Minibinder mutations against a LiaF-like C-terminal domain

The site posed the problem of covering a largely nonpolar surface while accommodating its charged groups. Its strands and loops mixed glycine and alanine, which offer little side chain to grip, with larger hydrophobic residues and several carboxylates. The target was a cell wall-active antibiotics response LiaF-like C-terminal domain-containing protein from a Chloroflexota bacterium.

Target sequence: MEVDIDSMAAGWDLDLRNVNVRRLSVEGAVVDLKIQLPISAGETQVDVAAGVANVELVVPGGVSANIEIDSPLGSTQVDPNRFVETQEGFRSIRYSETGHRVDIDVEALSANVTVN

Starting binder sequence: SSIKEEVFEFMEKFLEDPSEDPPKMITELIEKFEKRLKEGDDDDDDEEEKELLRRAIIQLRKFLKLMESLLEAQNN

Co-folded model of the target and the binder:
Amino acid sequence: MEVDIDSMAAGWDLDLRNVNVRRLSVEGAVVDLKIQLPISAGETQVDVAAGVANVELVVPGGVSANIEIDSPLGSTQVDPNRFVETQEGFRSIRYSETGHRVDIDVEALSANVTVN
Amino acid sequence: SSIKEEVFEFMEKFLEDPSEDPPKMITELIEKFEKRLKEGDDDDDDEEEKELLRRAIIQLRKFLKLMESLLEAQNN
Repeated sequence: MEVDIDSMAAGWDLDLRNVNVRRLSVEGAVVDLKIQLPISAGETQVDVAAGVANVELVVPGGVSANIEIDSPLGSTQVDPNRFVETQEGFRSIRYSETGHRVDIDVEALSANVTVN
Repeated sequence: SSIKEEVFEFMEKFLEDPSEDPPKMITELIEKFEKRLKEGDDDDDDEEEKELLRRAIIQLRKFLKLMESLLEAQNN
């Protein structure tokens, strides 16, 4: 399943925990987004592109996440017990390429990203 | 004023008047930041501000393309 969301300004609260999503794309001038990511969808790609964004990502236990953020005027908050900083963002401490995983790319002028 | 303050003021104006020409507003901010990068150097050692400007210009150019695409989708 592939989902494209395009809106000039909108807020979205997406519960994908029991949804088989392969790719989600969210674009907008102003984006307020909360995503509960899939528990067992295999590989999921999430792309967020905005001028300004608030993004909350909920990564279920047992799911590996790789998160890349290019937001020069934004901020990030992650749990350091679950995620480590990488050169381009954050990654699950016990990242596994053979299990369920999510790859997330956030590009904005200013994005506040929270990873739970 | 700082780069962050200018961007916040830009976004506030951008959202307050949706009848404005959004691509033009973004283009004007790009031009302002490009000029500031080339001319405005209050301190020869301020490479942190210059790098922030360069990254902001890149993201503003991406934002401009995104805005043009969003407006095209509305007008199809």

The 76-residue binder met the target with its first and third helices. All structures and binding outcomes here were computer predictions, not measurements. Each candidate was built on, and compared with, the best design so far.

1. R55A+L66M was predicted to impair binding. In helix 3, Ala55 still touched the target's Pro72 but could not replace the salt bridge from Arg55 to the target's Asp70. Met66 kept the leucine's contacts with the target's Glu27, Ala49 and Ala50 and added Gly28, so the lost charge pair seemed the likelier cost. The starting design stayed.

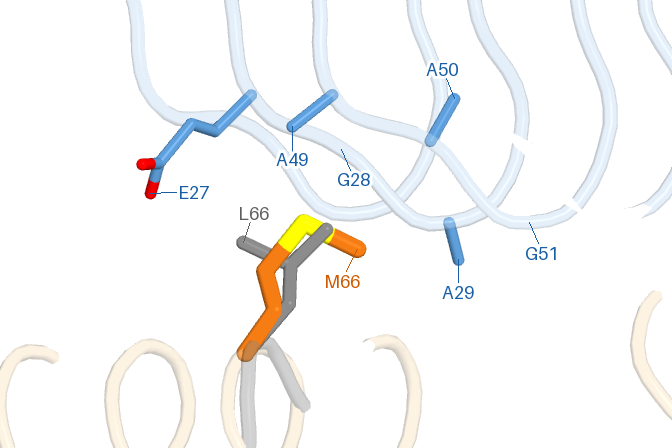
L66M near target Glu27, Gly28, Ala49 and Ala50, with the old side chain gray, the new one orange and target residues blue. Throughout, dashed lines are the polar contacts of just the one model drawn; the text goes by what most predictions agree on, which may be fewer bonds.

2. With L52E+L66F, predicted binding was far weaker. No reliable placement of the binder emerged. Leu52, in helix 3, had rested on the target's Pro72 and Leu73, a nonpolar patch that would compensate poorly for desolvating a carboxylate. A rigid ring might also have crowded the space of binder Leu66. Neither mutation was kept.

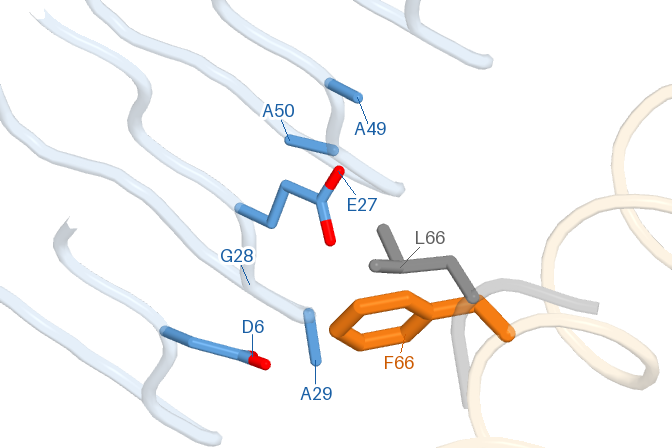
L66F beside target Glu27, Gly28, Ala49 and Ala50.

3. Q59W+L70S was predicted to impair binding severely. The complex could not be modelled with confidence. Gln59, in helix 3, had hydrogen-bonded to the target's Asp70 and Ala108 backbone, an arrangement a bulky indole was unlikely to reproduce. Further along that helix, serine removed the leucine that had covered the target's Asp6, Met8 and Gly28. The candidate was dropped.

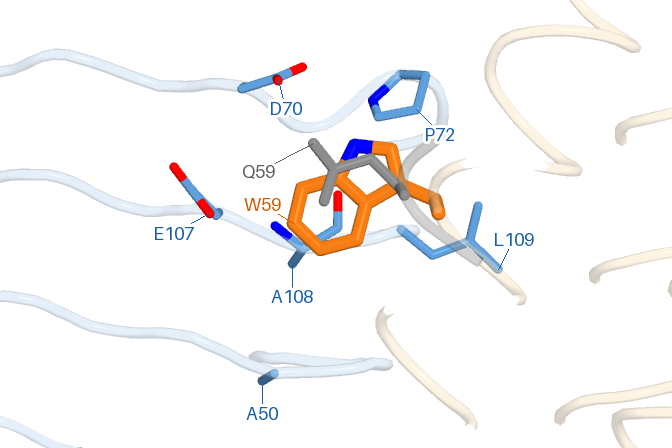
Q59W among target Asp70, Pro72, Ala108 and Leu109.

4. R55V+L70S was predicted to bind far more weakly. Its position on the target was uncertain. Valine could not pair with the target's Asp70 as Arg55 had, and Ser70 again gave up nonpolar bulk. Two large losses sharing L70S cast suspicion on it, although each partner mutation could have been damaging too. The starting design remained the best design so far.

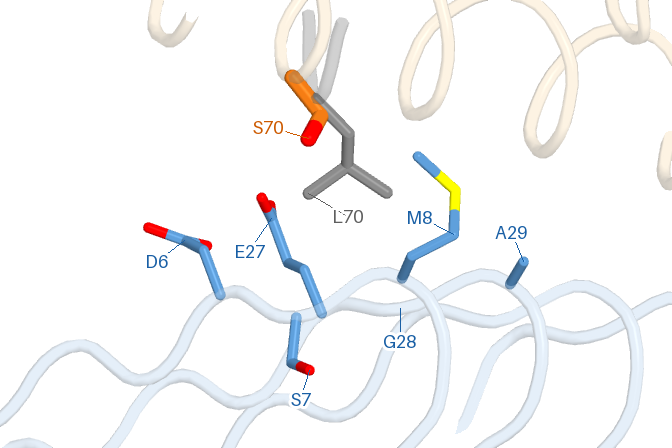
L70S near target Asp6, Met8 and Gly28, with the variant laid onto the earlier design's pose.

5. M11I+A56V was predicted to improve binding. In helix 3, Ala56 had only grazed the target's Pro72 and Leu109, whereas valine settled against Pro72 and Leu73, plausibly filling spare room. In helix 1, Ile11 kept the methionine's contact with the target's Val52. Binder Phe8 and Phe63 gained the target's Ser110 and Leu109, respectively, while binder Ile3 and Leu71 lost their packing. Both mutations were carried forward, their separate shares unresolved.

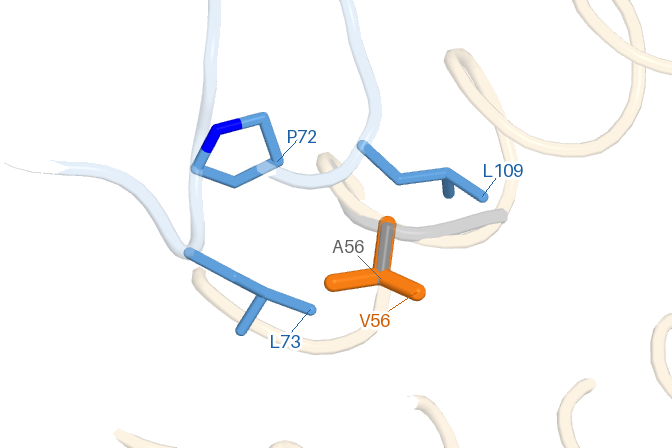
A56V beside target Pro72, Leu73 and Leu109.

6. Tighter binding was predicted for F14I+L15V. In helix 1, Phe14 had by then only brushed the target's Ala29, and Ile14 made no lasting contact. Leu15 had packed on the target's Val30, which Val15 merely skimmed. Elsewhere, binder Lys4 gained a hydrogen bond to the target's Leu73 backbone and binder Phe8 reached the target's Val52, though binder Leu70 left the target's Met8. The smaller side chains may have let the helix seat differently. This became the best design so far.

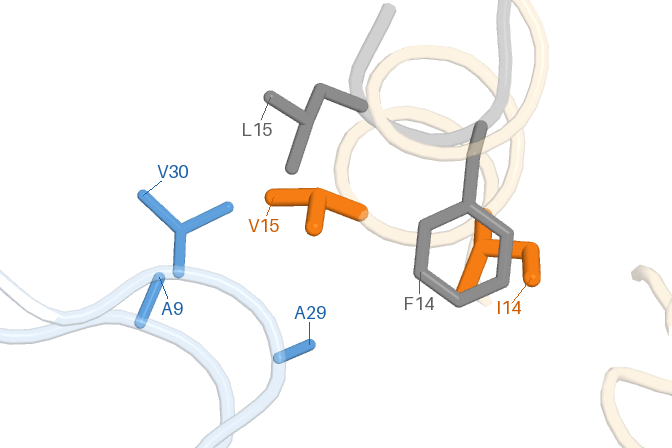
L15V and F14I near target Ala9, Ala29 and Val30.

7. L52A+L66H was predicted to bind more weakly. Ala52 no longer held the target's Pro72 and Leu73, and the more polar His66 retained only Ala49 of its former target partners. Binder Gln59 also lost its hydrogen bond to the target's Ala108 backbone. New contacts, including a salt bridge from binder Lys62 to the target's Asp70, apparently did not make up the difference. Candidate 6 stayed.

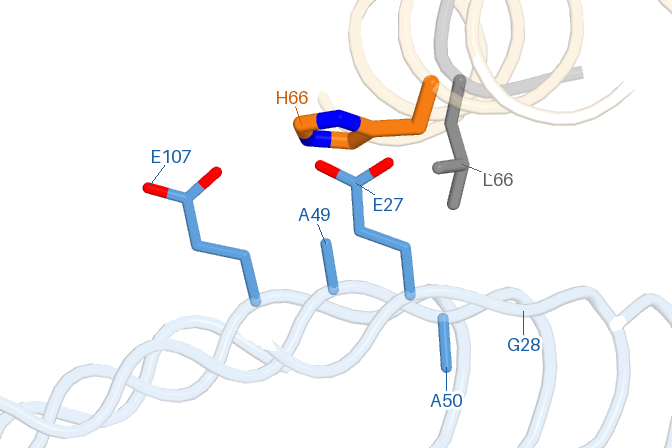
L66H near target Glu27, Ala49 and Ala50.

8. For R55K+L60R, the prediction was much weaker binding. No trustworthy arrangement of the complex was found. Lys55 preserved the charge that had paired with the target's Asp70, though with less reach than arginine. Leu60, in helix 3, had packed on the target's Leu109, and putting a charge against that hydrocarbon seemed the harsher change. Both were discarded.

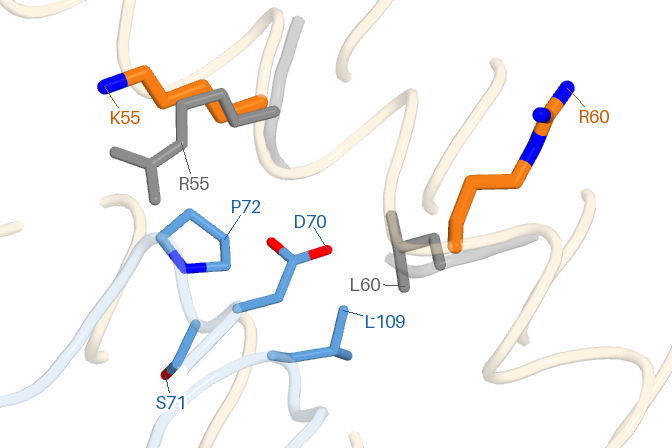
R55K and L60R near target Asp70, Pro72 and Leu109.

9. I3V+F63M was predicted to impair binding heavily. Ile3, early in helix 1, had only a marginal contact with the target's Leu73 to lose, and valine lost it. Phe63, in helix 3, had spanned the target's Ala29, Ala50, Gly51 and Leu109, whereas methionine held only Gly51. A broad ring probably covered these mostly small residues better than a flexible chain could. The pair was not adopted.

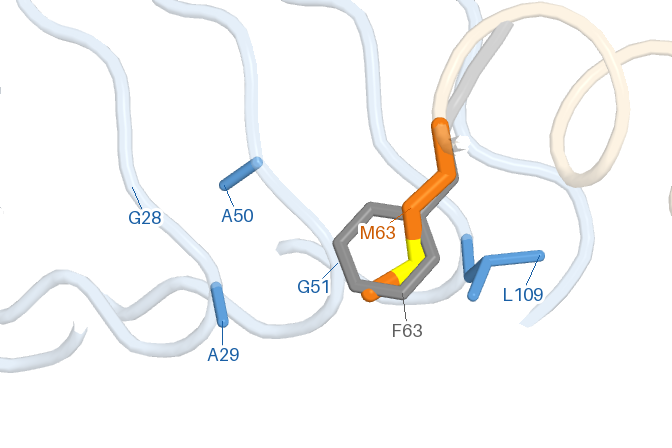
F63M over target Ala29, Ala50, Gly51 and Leu109.

10. I11M+L66M left predicted binding about the same. The restored Met11 kept the target's Val52 and exchanged Leu109 for Ala29 and Gly51. Met66 again added the target's Gly28, while binder Leu70 lost it. Unless opposing effects cancelled, both positions tolerated methionine, which would point to R55A in candidate 1 and A56V in candidate 5 as the more influential mutations. Candidate 6 was retained.

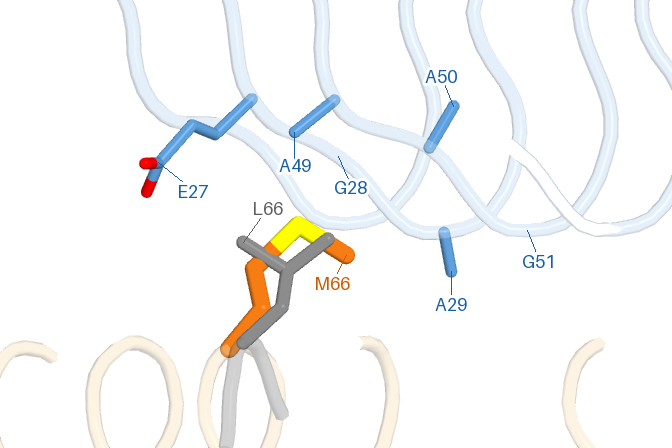
L66M alongside target Glu27, Gly28, Ala49 and Ala50.

11. Weaker binding was predicted for M67R+Q74I. Late in helix 3, Arg67 still lay on the target's Met8, but brought a charge to a nonpolar contact without forming a salt bridge. Ile74 lost the glutamine's faint contact with that same residue. Binder Ile14 reached it instead, but binder Phe63, Leu66 and Leu70 each shed some packing, suggesting a less snug helix 3. The mutations were set aside.

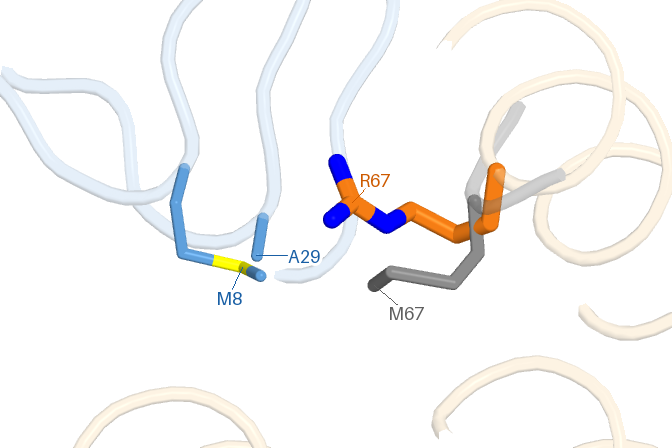
M67R next to target Met8 and Ala29.

12. F8M+V56T was predicted to bind about as tightly as the best design so far. In helix 1, the new methionine kept the target's Val52 but lost Ser110. Thr56, shaped like valine but more polar, only brushed the target's Pro72 and Leu73. Binder Gln59 lost its backbone hydrogen bond, while binder Ile3 regained the target's Leu73. The contacts did not clearly explain why the losses cost so little. Candidate 6 stayed.

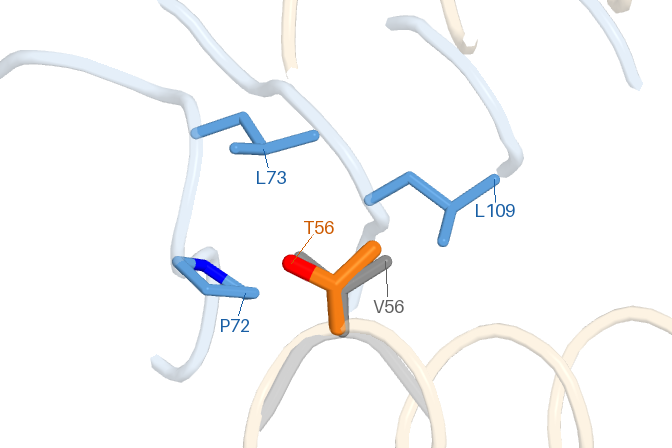
V56T near target Pro72, Leu73 and Leu109.

13. L52F+L66I was predicted to bind much more weakly. Phe52 kept the target's Pro72 and Leu73, but binder Val56 lost its packing on that leucine and binder Lys4 its hydrogen bond, as though the ring had crowded the loop. Beta-branched Ile66 traded the target's Glu27 and Ala50 for Gly28. Although binder Leu70 gained contacts, shape appeared to matter beyond hydrophobicity. Neither mutation went forward.

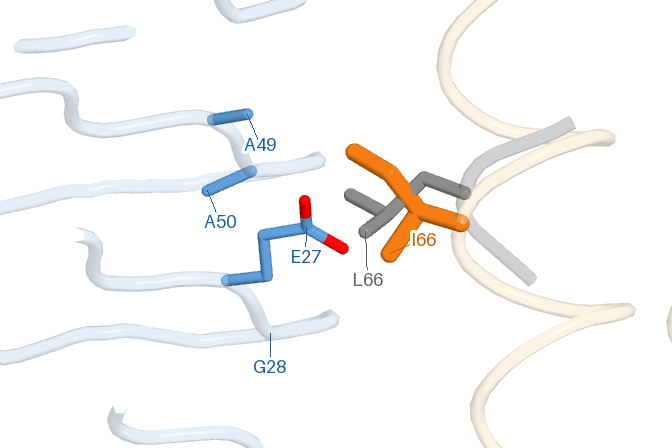
L66I beside target Glu27, Gly28, Ala49 and Ala50.

14. A large loss of binding was predicted for F63M+Q74M. Met63 touched the target's Ala29 and Gly51 but missed Ala50 and Leu109, and Met74 lost the glutamine's slight contact with the target's Met8. As in candidate 9, F63M had been paired with a peripheral mutation, so the missing ring was the likeliest cause. The candidate was dropped.

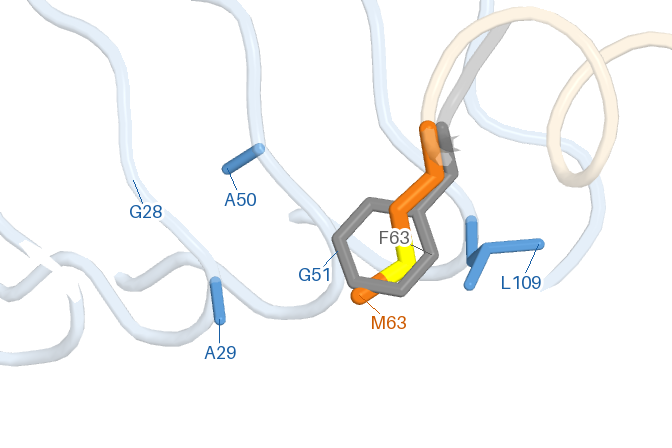
F63M near target Ala29, Ala50, Gly51 and Leu109.

15. V56A+L66E was predicted to impair binding greatly. The binder could not be placed with confidence. Ala56 removed the bulk that had met the target's Pro72 and Leu73. Glu66 put a carboxylate where leucine had lain against the target's Glu27 and two alanines, probably incurring both repulsion and a desolvation cost. Both were rejected.

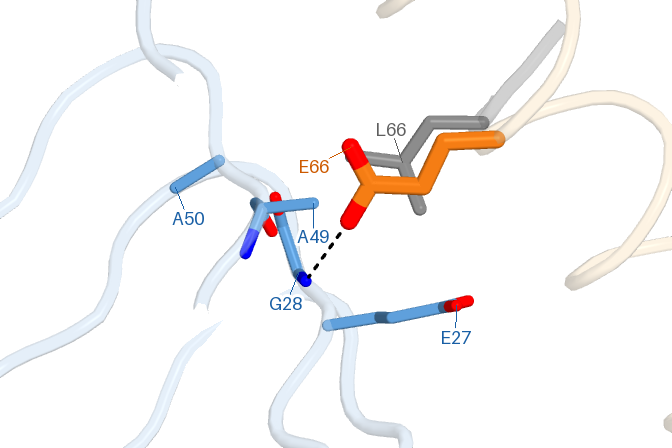
L66E near target Glu27, Gly28, Ala49 and Ala50.

16. With V7T+I11V, the binder was predicted to bind more weakly. In helix 1, Thr7 kept the target's Leu73 and Leu109 but set a hydroxyl among them, and the shorter Val11 held Val52 while losing Leu109. Binder Lys4 lost its backbone hydrogen bond, though binder Leu70 regained the target's Met8. Thinner nonpolar packing was a plausible explanation, and the pair was not kept.

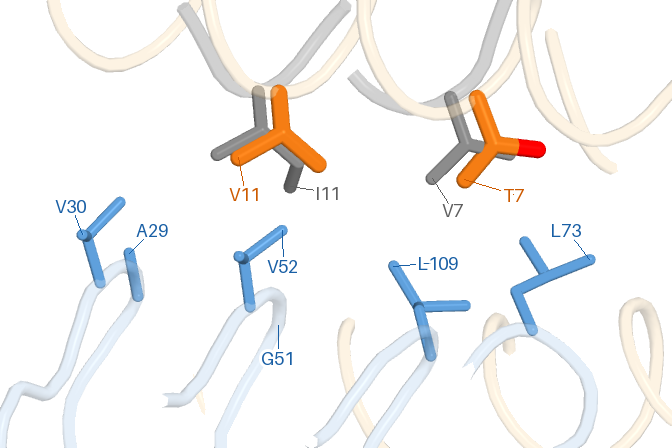
I11V and V7T near target Val52, Leu73 and Leu109.

The best design overall was candidate 6, carrying M11I+F14I+L15V+A56V. It was predicted to bind far more tightly than the starting design, with a confidently modelled interface.

Final binder sequence: SSIKEEVFEFIEKIVEDPSEDPPKMITELIEKFEKRLKEGDDDDDDEEEKELLRRVIIQLRKFLKLMESLLEAQNN

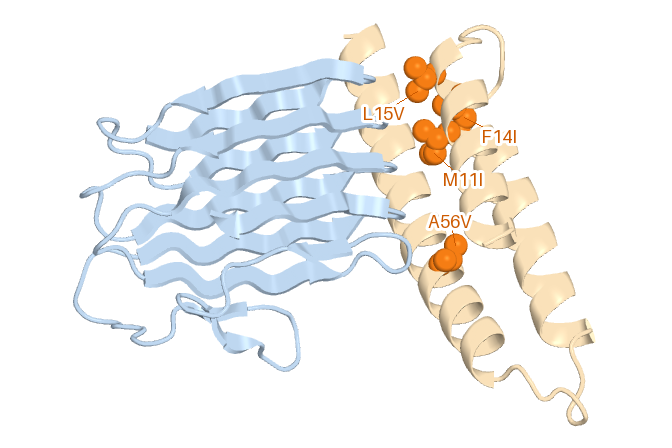
The whole final complex, with the target pale blue, the binder pale orange and side chains that differ from the start as orange spheres.

The predictions favored closely fitted nonpolar side chains supported by specific polar contacts, although paired mutations left each position's role an inference. In helix 3, they favored an aromatic ring at binder position 63 over the target's Ala29, Ala50 and Gly51, leucine at 52 and valine or perhaps threonine at 56 against the target's Pro72 and Leu73, and leucine or methionine at 66. Binder Leu60, Met67 and Leu70 extended that surface. In helix 1, they favored Val7, Phe8 or methionine, and Ile11 or methionine around the target's Val52, Leu73 and Leu109, with smaller aliphatic residues at binder positions 14 and 15.

The polar contacts to preserve ran from binder Arg55 and Gln59 to the target's Asp70, from Gln59 to its Ala108 backbone, from binder Lys62 to its Glu107, and from binder Lys4 to its Leu73 backbone. The predictions argued against removing binder Arg55 or Phe63, placing charges at binder positions 52, 60, 66 or 67, putting serine at 70, and assuming that one hydrophobic side chain could stand in for another regardless of shape.